Design review of a minibinder against an Abiotrophia ArpU family regulator

The starting design is a 90-residue minibinder with three helices, and the model cannot place it with confidence on its target, an ArpU family transcriptional regulator from Abiotrophia. All structures and binding effects described here are computed predictions, not experimental results.

Target sequence: MNLFAQLDERATKKRVRSVLEQYRTLKRIAKEPFNSQVTAVYSFEPRSYTGGVSKPIEKHIVRQQAAAREIGFIEEGLSHMENPEQRRILYEKYFDWAQKSDISIYMDLDMSETEFYREVEKALFAYAEVYKSGALLQFKNEASFEDWFGELFE

Starting binder: MKTLAEKIEILREMGEKAQEEIEENPNPYTKESNKLRVEAYKLYLEIKKEIEEEEEDEELREKFLEIRRKYLPDLQNGIRMYVKQLEEEQ

Modelled complex:
Amino acid sequence: MNLFAQLDERATKKRVRSVLEQYRTLKRIAKEPFNSQVTAVYSFEPRSYTGGVSKPIEKHIVRQQAAAREIGFIEEGLSHMENPEQRRILYEKYFDWAQKSDISIYMDLDMSETEFYREVEKALFAYAEVYKSGALLQFKNEASFEDWFGELFE
Amino acid sequence: MKTLAEKIEILREMGEKAQEEIEENPNPYTKESNKLRVEAYKLYLEIKKEIEEEEEDEELREKFLEIRRKYLPDLQNGIRMYVKQLEEEQ
């Protein structure tokens, strides 16, 4: 029994799509200027600073650091894909700041709509194999995995 | 001897620790961490058998199903990688 027969490609691609769709939002979070929030905290009020005011600053920094870490994992996953056409497709669809429509992308690639989405699906699954060493892969059938495990680790 | 409820809580804690590593570590599937996933999955199977053999405690059953939903995919991924890591050392 090999592990490829156990993988749920549909569920795996859905998880990859979810992760990649967050990329641009994470980029905004990581670059959100703190000065606008600091200005609100340090307005020209004449009274003393309260302890509760410092917590929004700490939460902003932690949120930015978490976003930066996840951005790094997402970008590293893309860089580890071996197929350059798949990397380009995912880059243009999910990473590129230009945020081109799918129509613009597949016309630039000289693909039909059907061909484009077929290639996107292949790229999503290939991405799952390299993102955090396969953290997004999902198995199709628990009983099949359970039997395989018992054979190896009894 | 641990009770079923105690085993479920232990498994939940192992799953949460693994989730923290996934969120913070660029390589969360080290050989050492994957070996722990093997142990967690052994506990998972033990709990699963006890749940399937008992007809009553719905609260424990619901806790188990939540653990299964949240953590099983990660355990399976880590175990698959662990087997590959052992093969690569041969």

Each mutant is made from the running best and compared with it. Residues belong to the binder unless marked as the target's.

The first mutant combines L72R, Q76K and N77T in helix 3, where the uncertain starting pose leaves the old contacts unknown. It ranks about the same and is set aside. R72 and K76 form salt bridges with target E142, K76 also meets target F145, and T77 grazes target G134, L137 and F139. Pairing these charges is apparently not enough.

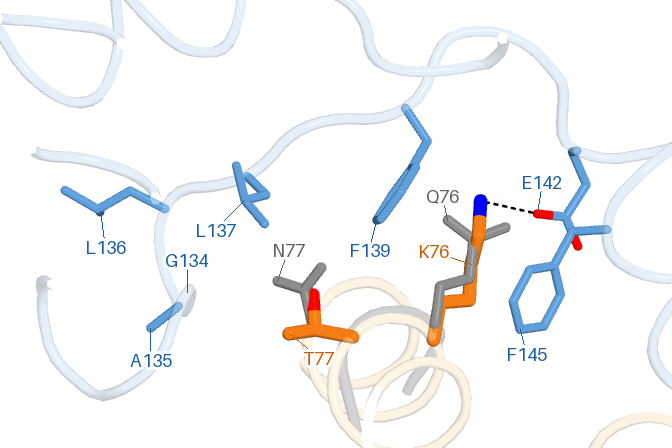
N77T and Q76K near target L137, F139, E142 and F145, with old side chains in gray, new ones in orange and target residues in blue. Here and below, any dashes link polar atoms that lie close in one sampled model; some don't hold up in repeat predictions, and the text doesn't count them.

P28E changes the loop after helix 1 and V38L changes helix 2, again with no known contacts to lose. The model finds the mutant about as likely to bind, and the start stays. L38 reaches target F149 and F153, a reasonable match for leucine, while E28 finds no steady partner.

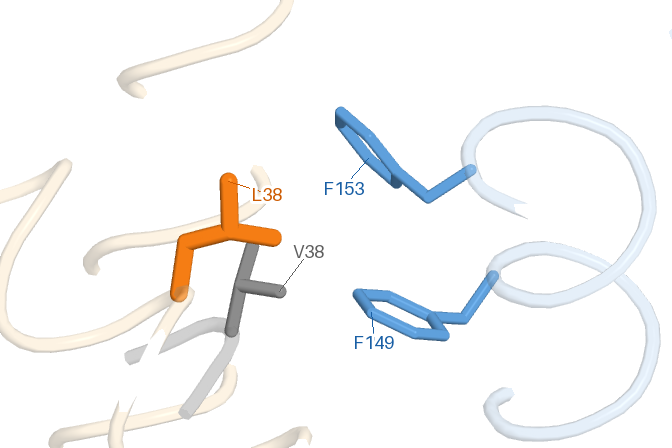
V38L with target F149 and F153.

V38W and K42V put more hydrophobic side chains on helix 2. The ranking is essentially unchanged. The pose remains uncertain, so neither new residue can be assigned a contact.

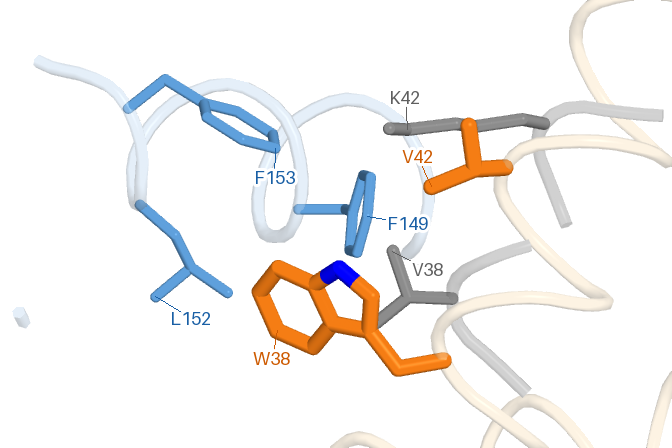
V38W and K42V with target F149, L152 and F153.

I22K adds a charge to helix 1, and P26V replaces a loop proline. Predicted binding stays about level. This mutant also lacks a reliable placement and is not kept.

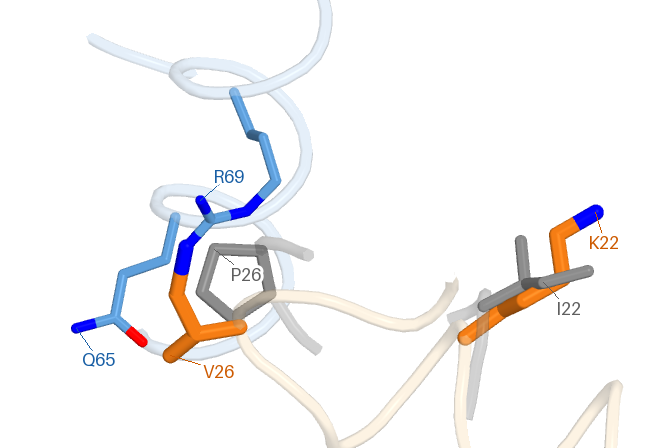
P26V and I22K near target Q65 and R69, with the old binder laid onto the new pose.

P26H and P28E replace both loop prolines, while I79W enlarges a helix 3 side chain. The mutant is expected to be a weaker binder. A looser loop or the bulk of tryptophan could be responsible, but there is no dependable pose to check.

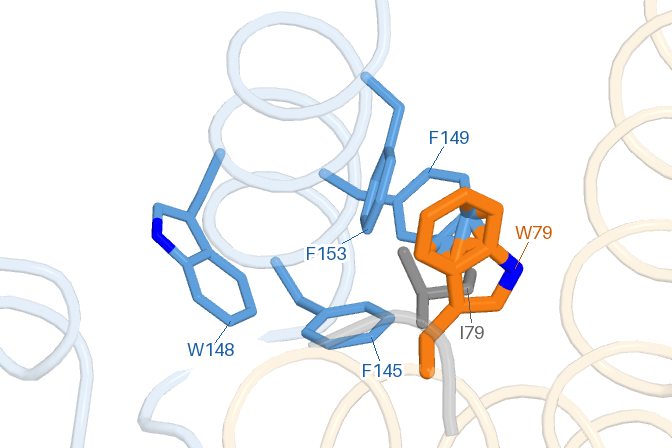
I79W with target F145, W148, F149 and F153.

Y41A removes a ring from helix 2, and R80E reverses a charge on helix 3. This pair ranks worse than the start. The pose is still unresolved, so contacts offer no explanation.

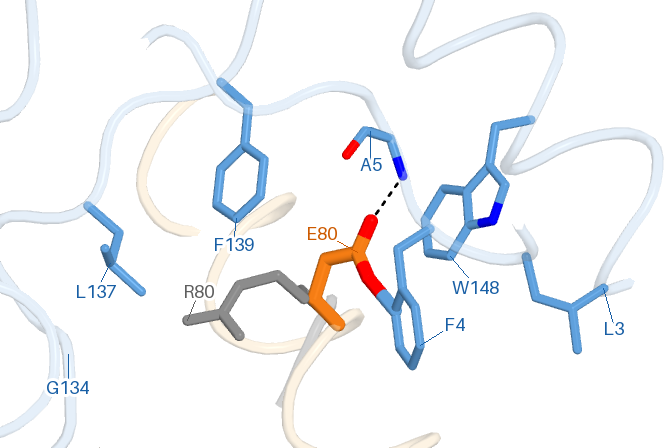
R80E with target L3, F4, L137, F139 and W148.

I79V and R80Y alter neighboring helix 3 residues whose contacts are likewise unknown. Predicted affinity increases greatly, and the mutant becomes the running best. V79 nestles against target F145, W148 and F149, while Y80 lies against target L3, L7, L137 and F139. This hydrophobic surface probably suits an aromatic ring better than a charged arginine, and valine may fit more easily than isoleucine, though neither mutation is tested alone.

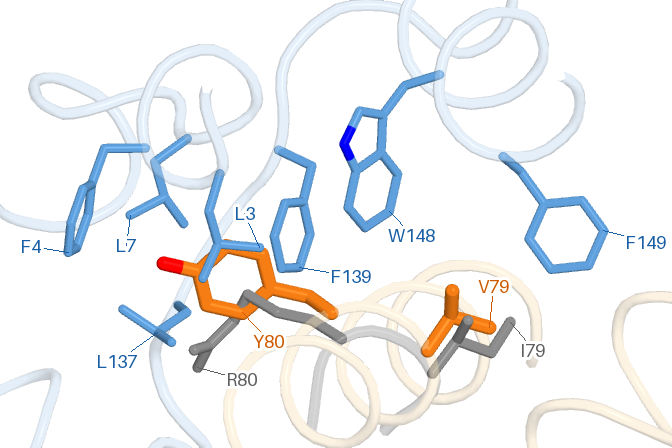
R80Y and I79V with target L3, L7, L137, F139, W148 and F149.

Q76A shortens a residue touching target F139 and F145, and V79Q replaces the valine among target F145, W148 and F149. The mutant ranks far worse. Its placement becomes uncertain, plausibly because a polar amide is costly to bury among aromatic rings and alanine covers less surface.

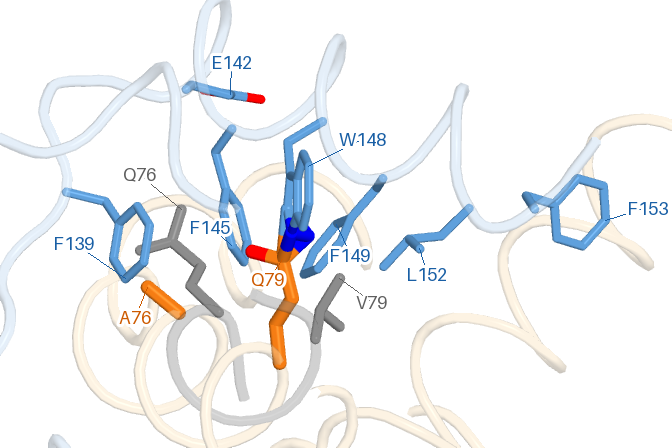
V79Q and Q76A with target F139, F145, W148 and F149.

P28L replaces a proline resting on target K132, and Y80M replaces the ring against target L3, L7, L137 and F139. Predicted binding is much weaker. M80 keeps the other partners but misses target L7, and L28 has no lasting contact. I22, N27 and Y29 lose their hold on target K132, S133 and G134, despite new contacts from E23 to target R69 and N77 to target A135. Both a shifted loop and the missing ring may contribute.

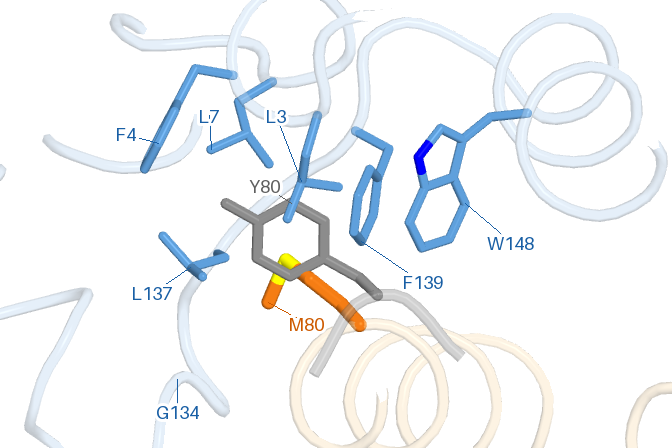
Y80M with target L3, L7, L137 and F139.

In helix 3, Q76Y changes the glutamine against target F139 and F145, and M81I changes a methionine touching target S133. The mutant is more likely to bind, by the model, and takes over as the running best. Y76 keeps both phenylalanines and adds target E142, which Y44 no longer leans on, while I81 meets target G134. A ring may cover the phenylalanines better than an amide, but isoleucine could share the credit.

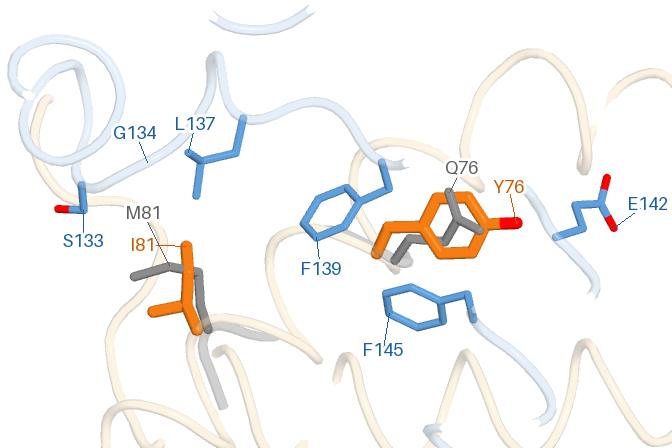
Q76Y and M81I with target S133, G134, F139, E142 and F145.

Y41K replaces the helix 2 ring against target F145 and F149. It comes with V83W, at a valine surrounded by target L3, W148, L152 and F153. Predicted affinity decreases sharply. No reliable pose survives, perhaps because lysine brings charge onto an aromatic patch or tryptophan overfills the valine's space.

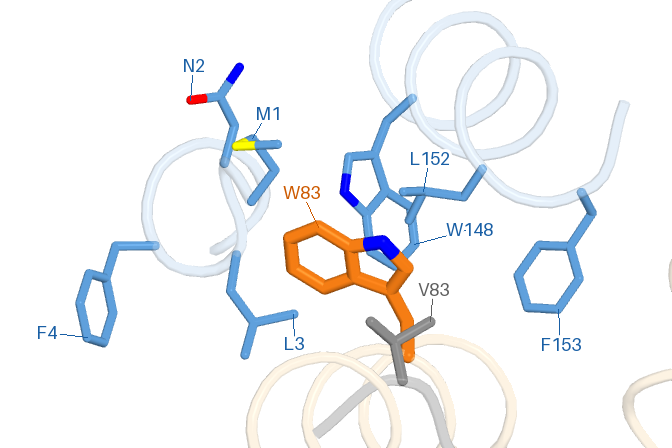
V83W near target L3, W148, L152 and F153, with the variant laid onto the earlier design's pose.

I22V, E24R and S33A lie in helices 1 and 2. I22 makes a backbone hydrogen bond to target K132, E24 only brushes target F73, and S33 has no steady target contact. The mutant ranks better, and all these mutations are carried forward. The new residues make the same contacts as the old, so the interface does not explain the gain.

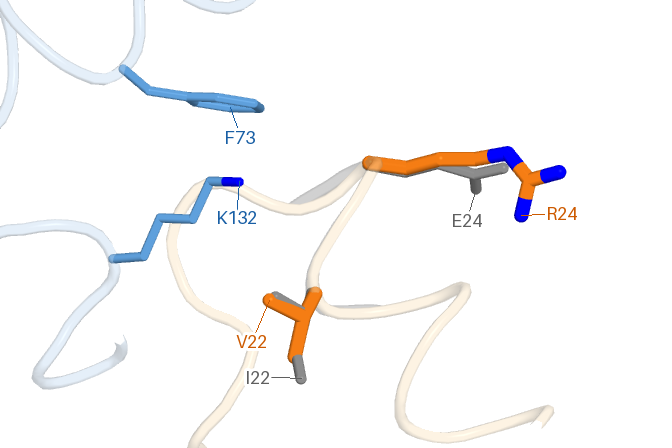
I22V and E24R with target F73 and K132.

Y41M, Y76K and Y80S each remove a tyrosine. Y41 touches target F145 and F149, Y76 touches target F139, E142 and F145, and Y80 touches target L3, L7, L137 and F139. The result is expected to be a far weaker binder. The model can no longer place it firmly, which suggests that the rings matter collectively without showing which matters most.

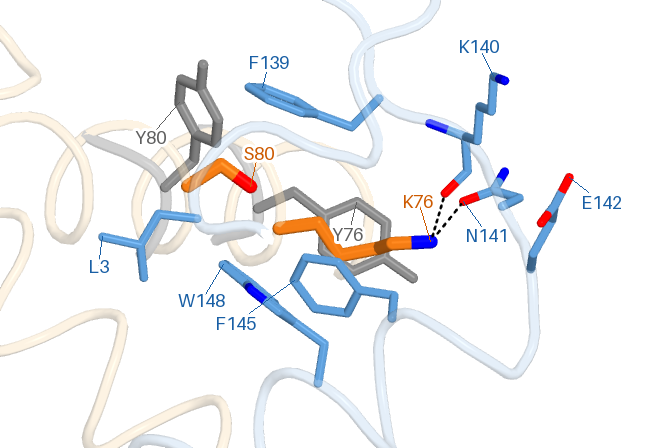
Y80S and Y76K with target L3, F139, E142 and F145.

E23V changes a residue grazing target F73 and K132. N27F and N77K replace asparagines that hydrogen-bond to target S133 and the backbone of target A135, respectively. By the model, the mutant is less likely to bind. V23 keeps the faint contacts, and F27 trades its hydrogen bond for contact with target E76 and H80. K77 retains the backbone bond and lies along target A135 and F139, while K84 gains a salt bridge with target E129. The lost bond to target S133 may outweigh these additions.

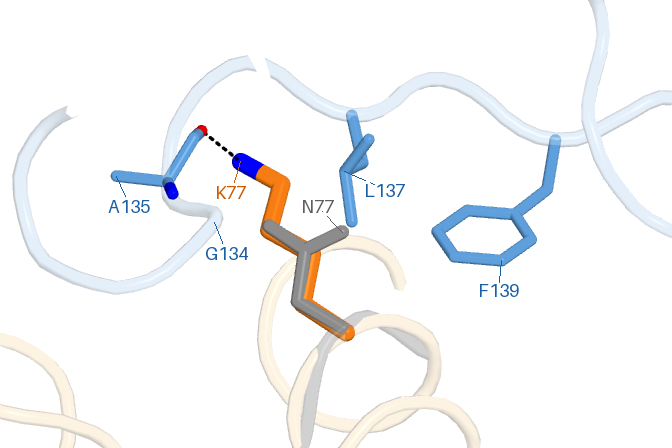
N77K with target G134, A135, L137 and F139.

P26I replaces the proline against target F73, N27L removes the side chain bonded to target S133, and I81Q changes the residue against target G134. Predicted binding is weaker. I26 touches target F73 and E76, L27 only skims target S133, and Q81 bonds to that serine's backbone. N77 meets target F139 but loses its bond to target A135. Losing the asparagine hydrogen bonds is a plausible cause, though the mutations cannot be separated.

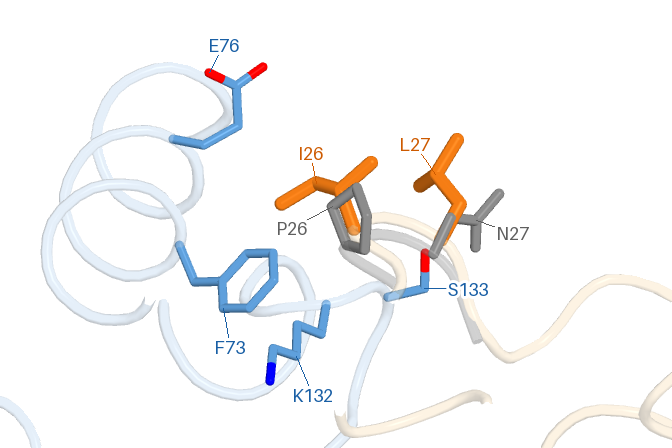
P26I and N27L with target F73, E76, K132 and S133.

P26W enlarges the residue against target F73. Alongside it, Y44L removes a hydrogen bond to target E142, and L72F replaces a leucine touching that same glutamate. This mutant ranks much worse. Its pose is unreliable, possibly because the larger rings crowd the interface or target E142 loses a polar partner.

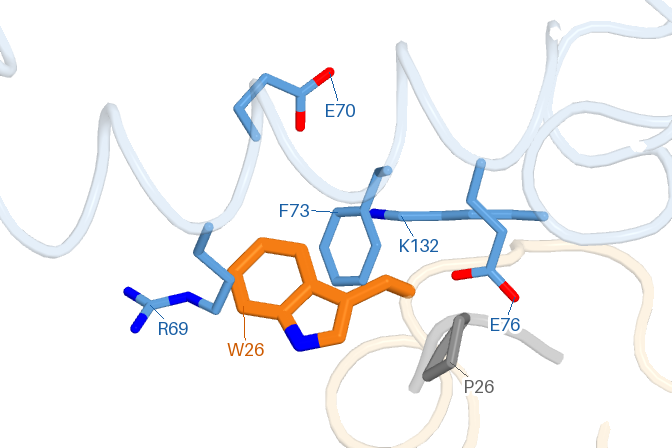
P26W near target R69, F73, E76 and K132, with the variant laid onto the earlier design's pose.

The best design overall carries I22V, E24R, S33A, Q76Y, I79V, R80Y and M81I. It ranks far better than the start and has a confident predicted interface.

Final binder: MKTLAEKIEILREMGEKAQEEVERNPNPYTKEANKLRVEAYKLYLEIKKEIEEEEEDEELREKFLEIRRKYLPDLYNGVYIYVKQLEEEQ

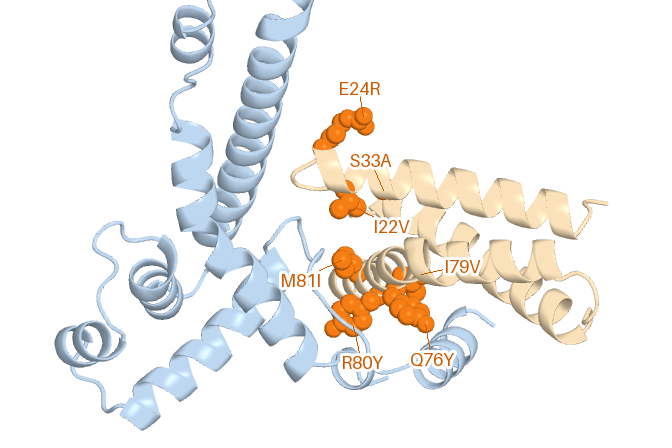
The final complex, with the target in pale blue, the binder in pale orange and side chains that differ from the start as orange spheres.

The predictions favor a binder that covers the target's hydrophobic surface with a mix of rings and compact side chains. On helix 3, that means tyrosine at 80 against target L3, L7, L137 and F139, tyrosine at 76 over target F139 and F145, and valines at 79 and 83 beside target W148. From helix 2, Y41 covers target F145 and F149, with V38, K42 and L45 also meeting target F149.

Around this core, the favored design offers Y44, K48 and R68 as polar partners for target E142, and K48 also pairs with target E146. It holds the target's loop from K132 to A135 through the V22 backbone, N27, P28, Y29, N77 and I81. Because mutations always come in groups, each preference is an inference. The predictions argue against charged or small polar replacements in the core, tryptophan at 79 or 83, and hydrophobic replacements for N27. They also give no reason to replace the loop prolines, or to count on added salt bridges alone.